# Antibody Fv mutations against a putative sterol carrier protein

The target was a putative sterol carrier protein from Sphingomonadales.

Target sequence: MNLAGGQSGTDSITMGKIMASATQPTTPAELMRELDTALRNDPSRSEGITSVFAFDVAGDAGGKWWIEAKDGTGAAQEGQHPNPDVVIYVDDEILVRLGTHDLDGGEAYVSGLITLEGDNSKAMLLAQIFGD

Starting Fv, with heavy chain (HC) and light chain (LC) each numbered sequentially: VH: EVKLQESGGGLVQPGGSLKLSCATSGFTFSSSYMYWVRQTPEKRLEWVAYINNDGSVTYYPDTVKGRFTISRDNAKNTLYLQMSRLKSEDTAMYYCARRGGVGGMDYWGQGTTVTVSS VL: DIVLTQSPSSLSASLGDTITITCHASQNISKYLSWYQQKPGNIPKLLIYKASTLHTGVPSRFSGSGSGTGFTLTISSLQPEDIATYYCQQNYRKPSTFGGGTKLEIK

All structures and binding outcomes were computed, not measured, and comparisons rest on a model's score for the interface.

## 1. HC N52Y/S56T/G100R

HC N52Y/S56T/G100R greatly increased predicted affinity over the starting design and became the running best. In CDR-H2, HC N52 had hydrogen-bonded to target E93, whereas the larger tyrosine packed against both E93 and R97 on the same helix. HC T56 lost the serine's hydrogen bond to R97, but HC Y33 and N53 each gained one. HC R100 in CDR-H3 only grazed the target. This mutant alone could not apportion the gain.

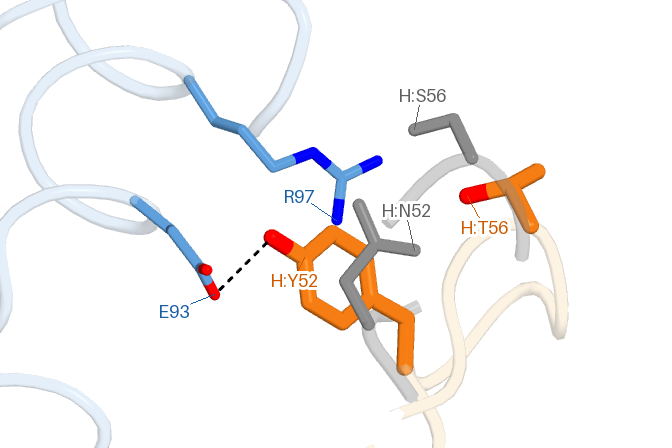
HC N52Y/S56T beside target E93 and R97, with old side chains gray, new ones orange and target residues blue. Each close-up shows one of several predicted models, with close polar atoms joined by dashes; the text follows the consensus of the predictions, so the two can differ.

## 2. HC S32Y

HC S32Y was superior by the score and was carried forward. The CDR-H1 serine had made no stable contact, while the tyrosine reached target S111 and packed against it. The HC S31 backbone also gained a hydrogen bond to S111. The ring probably filled unused space at this helix end.

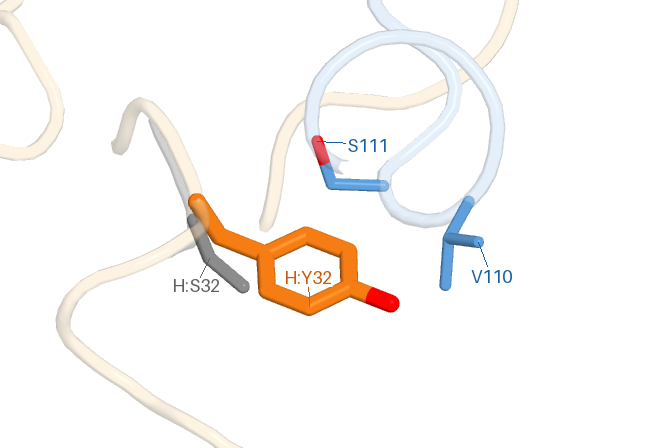
HC S32Y with target V110 and S111.

## 3. HC Y33P

Predicted affinity fell sharply with HC Y33P. The CDR-H1 tyrosine had covered hydrophobic target I94 and L113 while hydrogen-bonding to R97. Proline kept only the L113 contact, and HC S31 and N53 lost their bonds to target E107 and R97, respectively. Its short, rigid ring may also have distorted the loop.

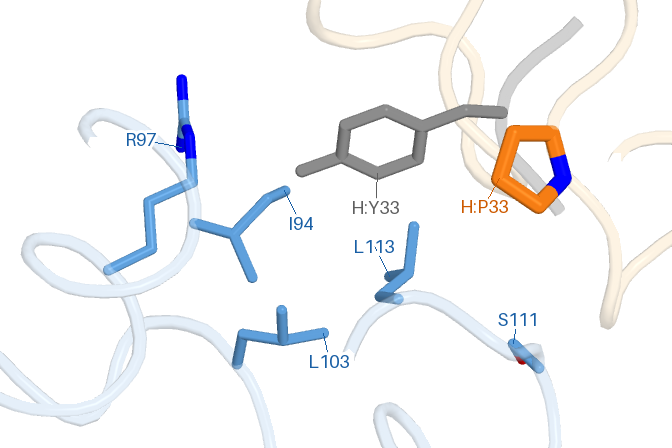
HC Y33P with target I94, R97, L103, S111 and L113.

## 4. HC Y32F

HC Y32F scored about level with the running best and was not kept. Phenylalanine packed on target S111 as tyrosine had, suggesting that the ring mattered more than the hydroxyl in this background.

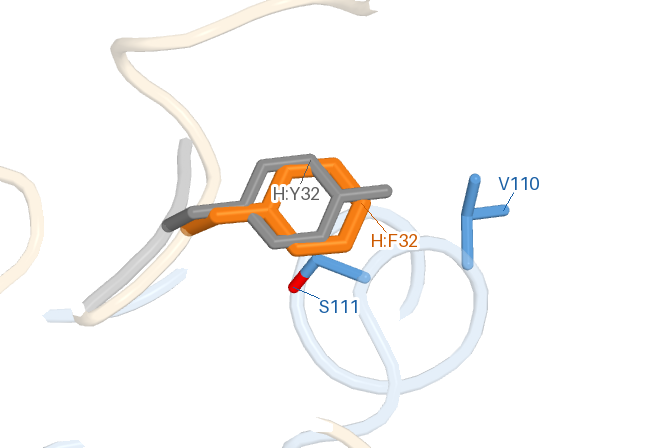
HC Y32F with target V110 and S111.

## 5. HC R100G

Restoring glycine with HC R100G increased predicted affinity, giving a new running best. The arginine had by then come to pack on target G112 and hydrogen-bond to the V110 backbone. With it gone, HC Y32 took over the V110 bond, HC R99 bonded to the G112 backbone and the HC V102 backbone bonded to target T115, although HC G101 lost its bond to G112. Glycine may have let these neighbors settle more favorably.

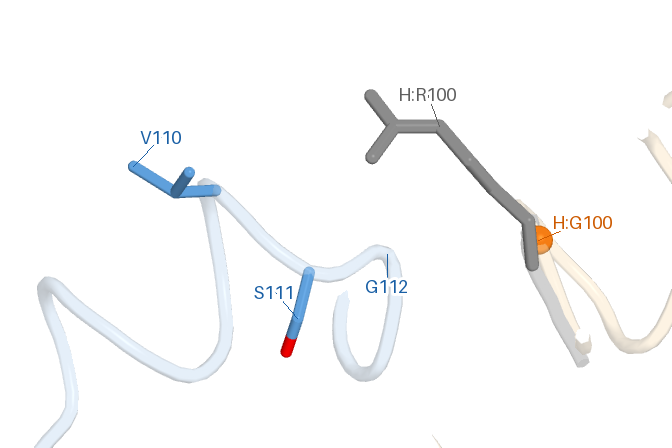
HC R100G with target V110, S111 and G112.

## 6. HC N53A/G100L, LC Y32K

HC N53A/G100L with LC Y32K was far inferior by the score. No reliable complex was predicted, so the new contacts were unknown. HC N53 had bonded to target R97, and LC Y32 in CDR-L1 had packed on target A58 and Y89 while bonding to the D56 and V90 backbones. Losing either, or crowding CDR-H3 with leucine, could have contributed.

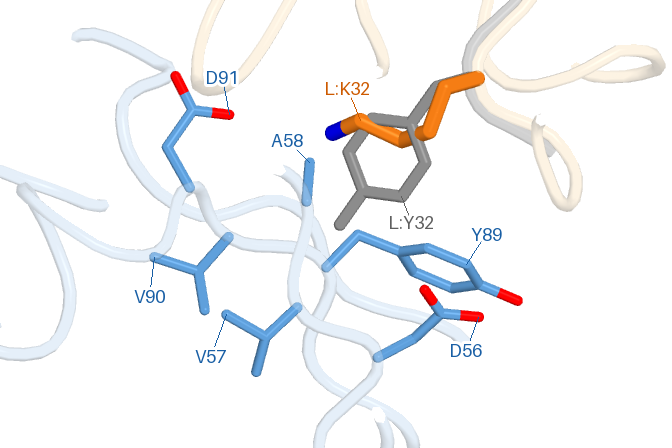
LC Y32K, superimposed on the earlier pose, near target D56, A58, Y89 and V90.

## 7. HC R99A, LC K31E/Y32G

A large decrease in predicted affinity followed HC R99A with LC K31E/Y32G. Alanine removed the CDR-H3 salt bridge to target D91. LC E31 hydrogen-bonded to target Y89 but put a negative charge beside E117, formerly the lysine's salt-bridge partner. LC G32 kept none of the tyrosine's contacts. Each loss plausibly played a part.

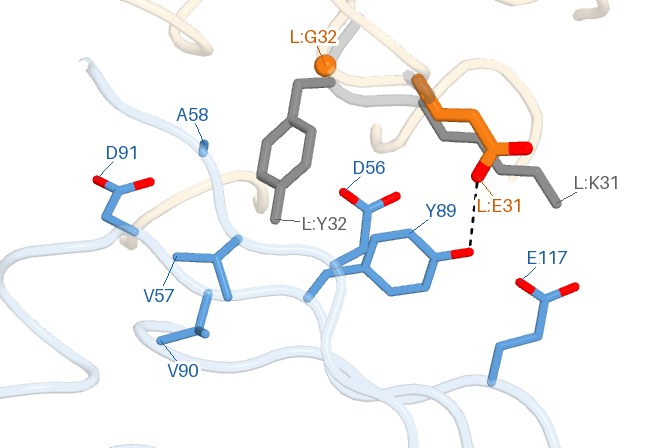
LC K31E/Y32G with target D56, A58, Y89 and E117.

## 8. LC Y32W

LC Y32W left predicted affinity essentially unchanged, and tyrosine was retained. Tryptophan bonded to target D56 and extended the packing from A58 and Y89 to V90 and D91. The hydrogen bonds from LC 32 to the target V90 backbone and from HC R99 to G112 disappeared, perhaps offsetting the broader coverage.

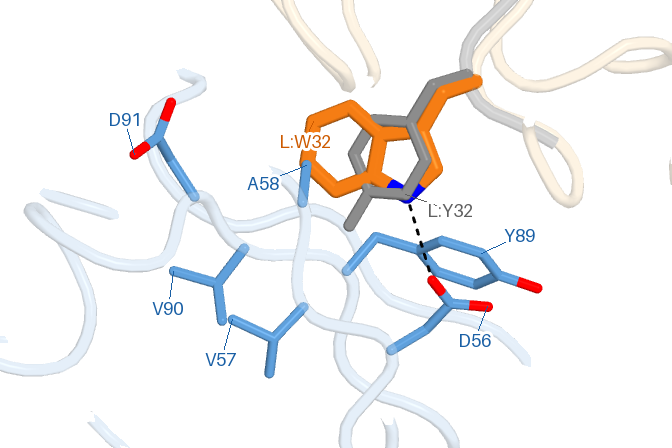
LC Y32W with target D56, A58, Y89, V90 and D91.

## 9. HC R99S, LC Y32K/K50R

The mutant HC R99S with LC Y32K/K50R proved much inferior by the score, and its placement was uncertain. It removed both the arginine paired with target D91 and the LC Y32 ring. In CDR-L2, LC K50 had packed on target Y89 and T115, bonded to the L116 backbone and paired with E117. Arginine preserved that charge, but its own effect could not be separated.

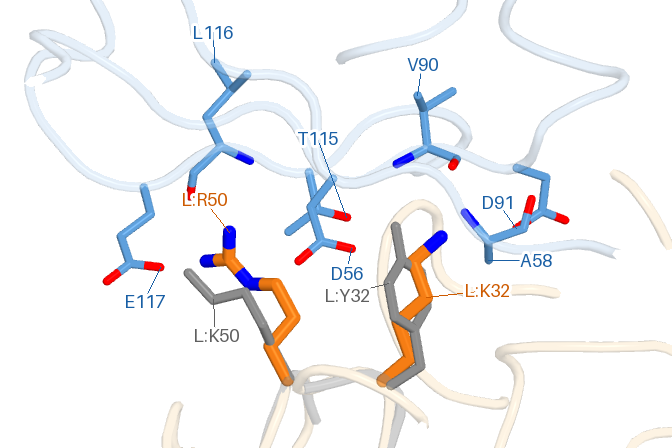
LC Y32K/K50R, overlaid on the earlier pose, near target D56, A58, T115, L116 and E117.

## 10. HC Y33W

HC Y33W decreased predicted affinity. Tryptophan kept the packing on target I94 and L113 and added L103, but lost the hydrogen bond to R97. HC Y32, N53 and R99 each lost a hydrogen bond too. Extra hydrophobic surface apparently did not compensate for the disturbed polar network.

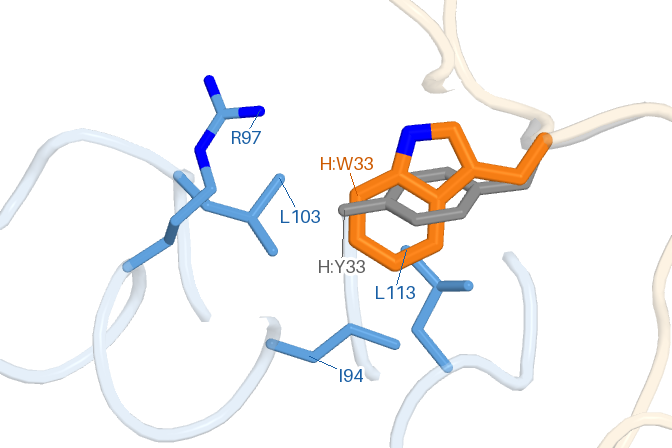
HC Y33W with target I94, R97, L103 and L113.

## 11. HC R99E

With HC R99E, predicted affinity dropped steeply, and no dependable binding mode emerged. The arginine had paired with target D91, bonded to the G112 backbone and packed on L113. Glutamate could supply neither polar interaction and would probably repel D91. This single mutation showed the position's sensitivity, though not that of the earlier neutral replacements.

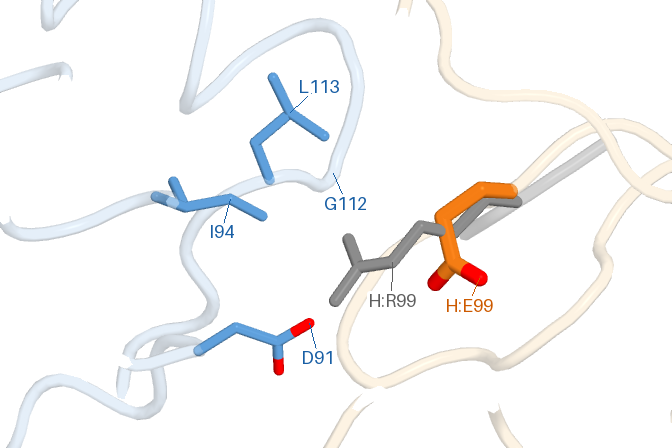
HC R99E, superimposed on the earlier pose, with target D91, I94, G112 and L113.

## 12. LC S30T

LC S30T made no appreciable difference to the score and was not adopted. Threonine preserved this CDR-L1 position's hydrogen bond to target D56 and added packing against it. Either small hydroxyl side chain seemed adequate.

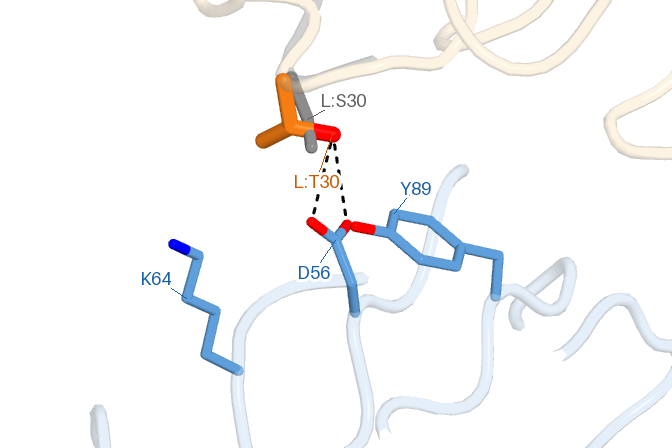
LC S30T with target D56, K64 and Y89.

## 13. HC V102I, LC Y32K/Y49W

Combining HC V102I with LC Y32K/Y49W greatly decreased predicted affinity. In CDR-H3, isoleucine still packed on target Y89 and T115 but lost the backbone hydrogen bond to T115. LC K32 kept the tyrosine's contacts except the bond to target V90, and framework LC W49 gained packing on T115. HC Y52 lost its bond to target E93. These modest changes did not fully explain so large a decline.

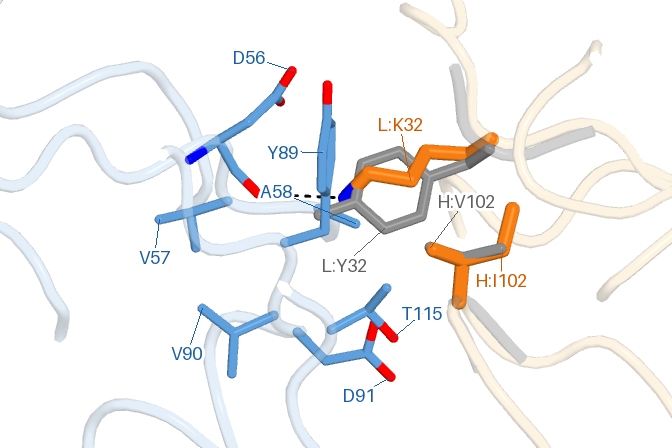
HC V102I and LC Y32K with target D56, A58, Y89, V90 and T115.

## 14. HC Y52N

The reversion HC Y52N was inferior by the score. Tyrosine had been hydrogen-bonding to target E93 and packing on R97, whereas the shorter asparagine scarcely reached either. HC Y59 lost its E93 contacts and HC Y32 its bond to target V110, although HC V102 gained a backbone bond to G112. This supported a contribution from HC N52Y in the first mutant.

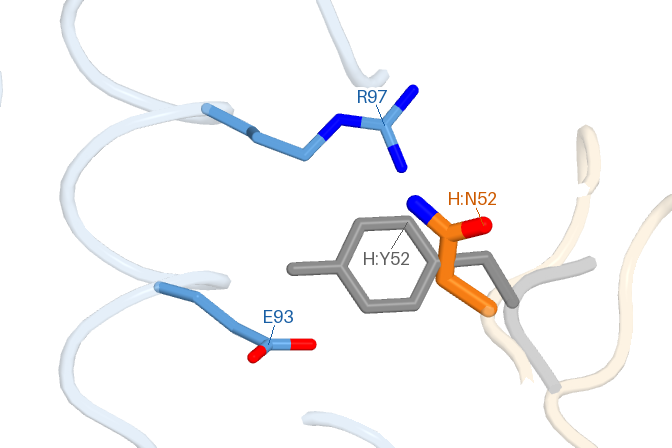
HC Y52N with target E93 and R97.

## 15. LC N91D

LC N91D lowered predicted affinity substantially. Both side chains at this CDR-L3 position made only marginal contact with target A58 and D91, so direct contacts did not explain the result. HC Y32, R99 and V102 each lost a hydrogen bond to the target. A negative charge near the acidic target surface may have unsettled the interface.

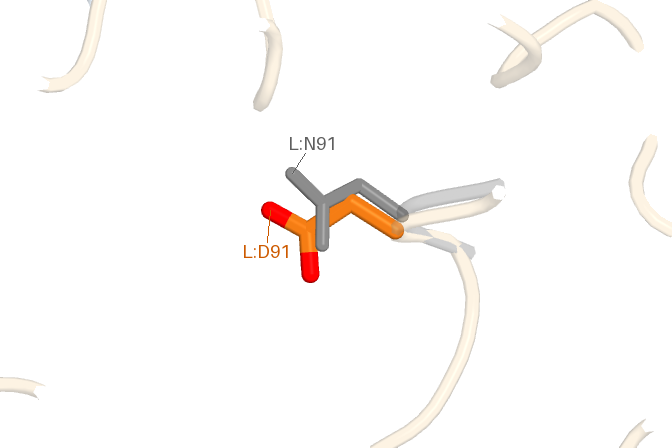
LC N91D, with no target residue near enough to be drawn.

## 16. HC Y33W/Y59E, LC Y92F

HC Y33W/Y59E with LC Y92F was greatly inferior by the score and could not be placed with confidence. HC Y33W had already been unfavorable alone. In CDR-H2, HC Y59E put an acid where tyrosine had bonded to and packed on target E93, probably adding repulsion. LC Y92 in CDR-L3 had packed on target A58 and bonded to G59 through its backbone, roles phenylalanine could in principle keep.

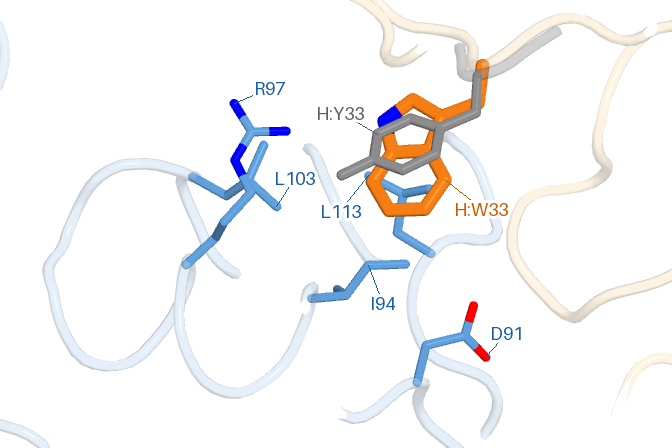
HC Y33W, overlaid on the earlier pose, with target I94, R97, L103 and L113.

## 17. HC Y33K/G100H, LC K50W

Predicted affinity decreased greatly for HC Y33K/G100H with LC K50W, and no trustworthy complex was obtained. HC K33 replaced the ring covering target I94 and L113 with a positive charge that would lie near R97. Histidine added bulk where glycine had outperformed arginine, and LC W50 could not form the salt bridge to target E117. Their individual effects remained unresolved.

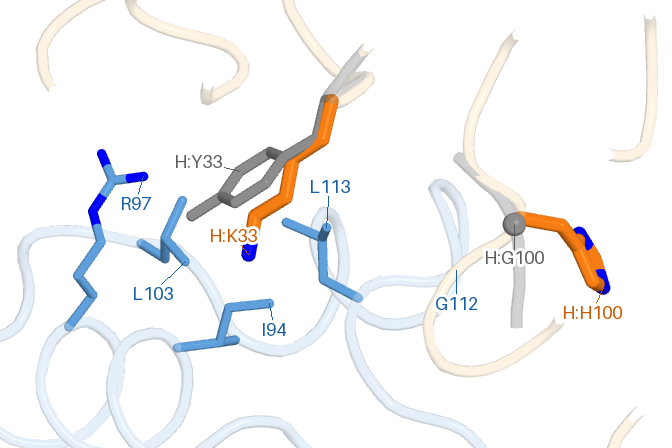
HC Y33K/G100H, superimposed on the earlier pose, with target I94, R97, L103, G112 and L113.

## Best design and target preferences

The best design was mutant 5, which differed from the start by HC S32Y/N52Y/S56T. Its predicted affinity was far higher, and its interface was modelled with confidence. HC S56T was never tested alone.

Final sequence: VH: EVKLQESGGGLVQPGGSLKLSCATSGFTFSSYYMYWVRQTPEKRLEWVAYIYNDGTVTYYPDTVKGRFTISRDNAKNTLYLQMSRLKSEDTAMYYCARRGGVGGMDYWGQGTTVTVSS VL: DIVLTQSPSSLSASLGDTITITCHASQNISKYLSWYQQKPGNIPKLLIYKASTLHTGVPSRFSGSGSGTGFTLTISSLQPEDIATYYCQQNYRKPSTFGGGTKLEIK

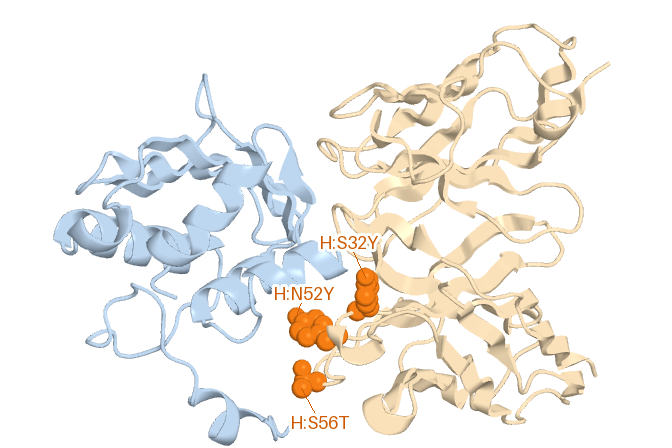
The final complex, with the target pale blue, the binder pale orange and side chains that differ from the start as orange spheres.

The predictions favored tyrosine at HC 33, covering target I94 and L113 while bonding to R97, and at HC 52, spanning E93 and R97. They also favored an aromatic ring at HC 32 against target S111, arginine at HC 99 opposite D91, and glycine at HC 100. On the target strands, tyrosine and tryptophan served about equally at LC 32, as did serine and threonine at LC 30.

The modelled interface further paired LC K31 and K50 with target E117, LC R93 with D60, LC K94 with E93 and HC D54 with R97, although none of these pairs was tested in isolation. The predictions disfavored acids at HC 99 or LC 91, proline or tryptophan at HC 33, and asparagine at HC 52. Mutants that removed the LC 32 ring also fared poorly, but always alongside other mutations.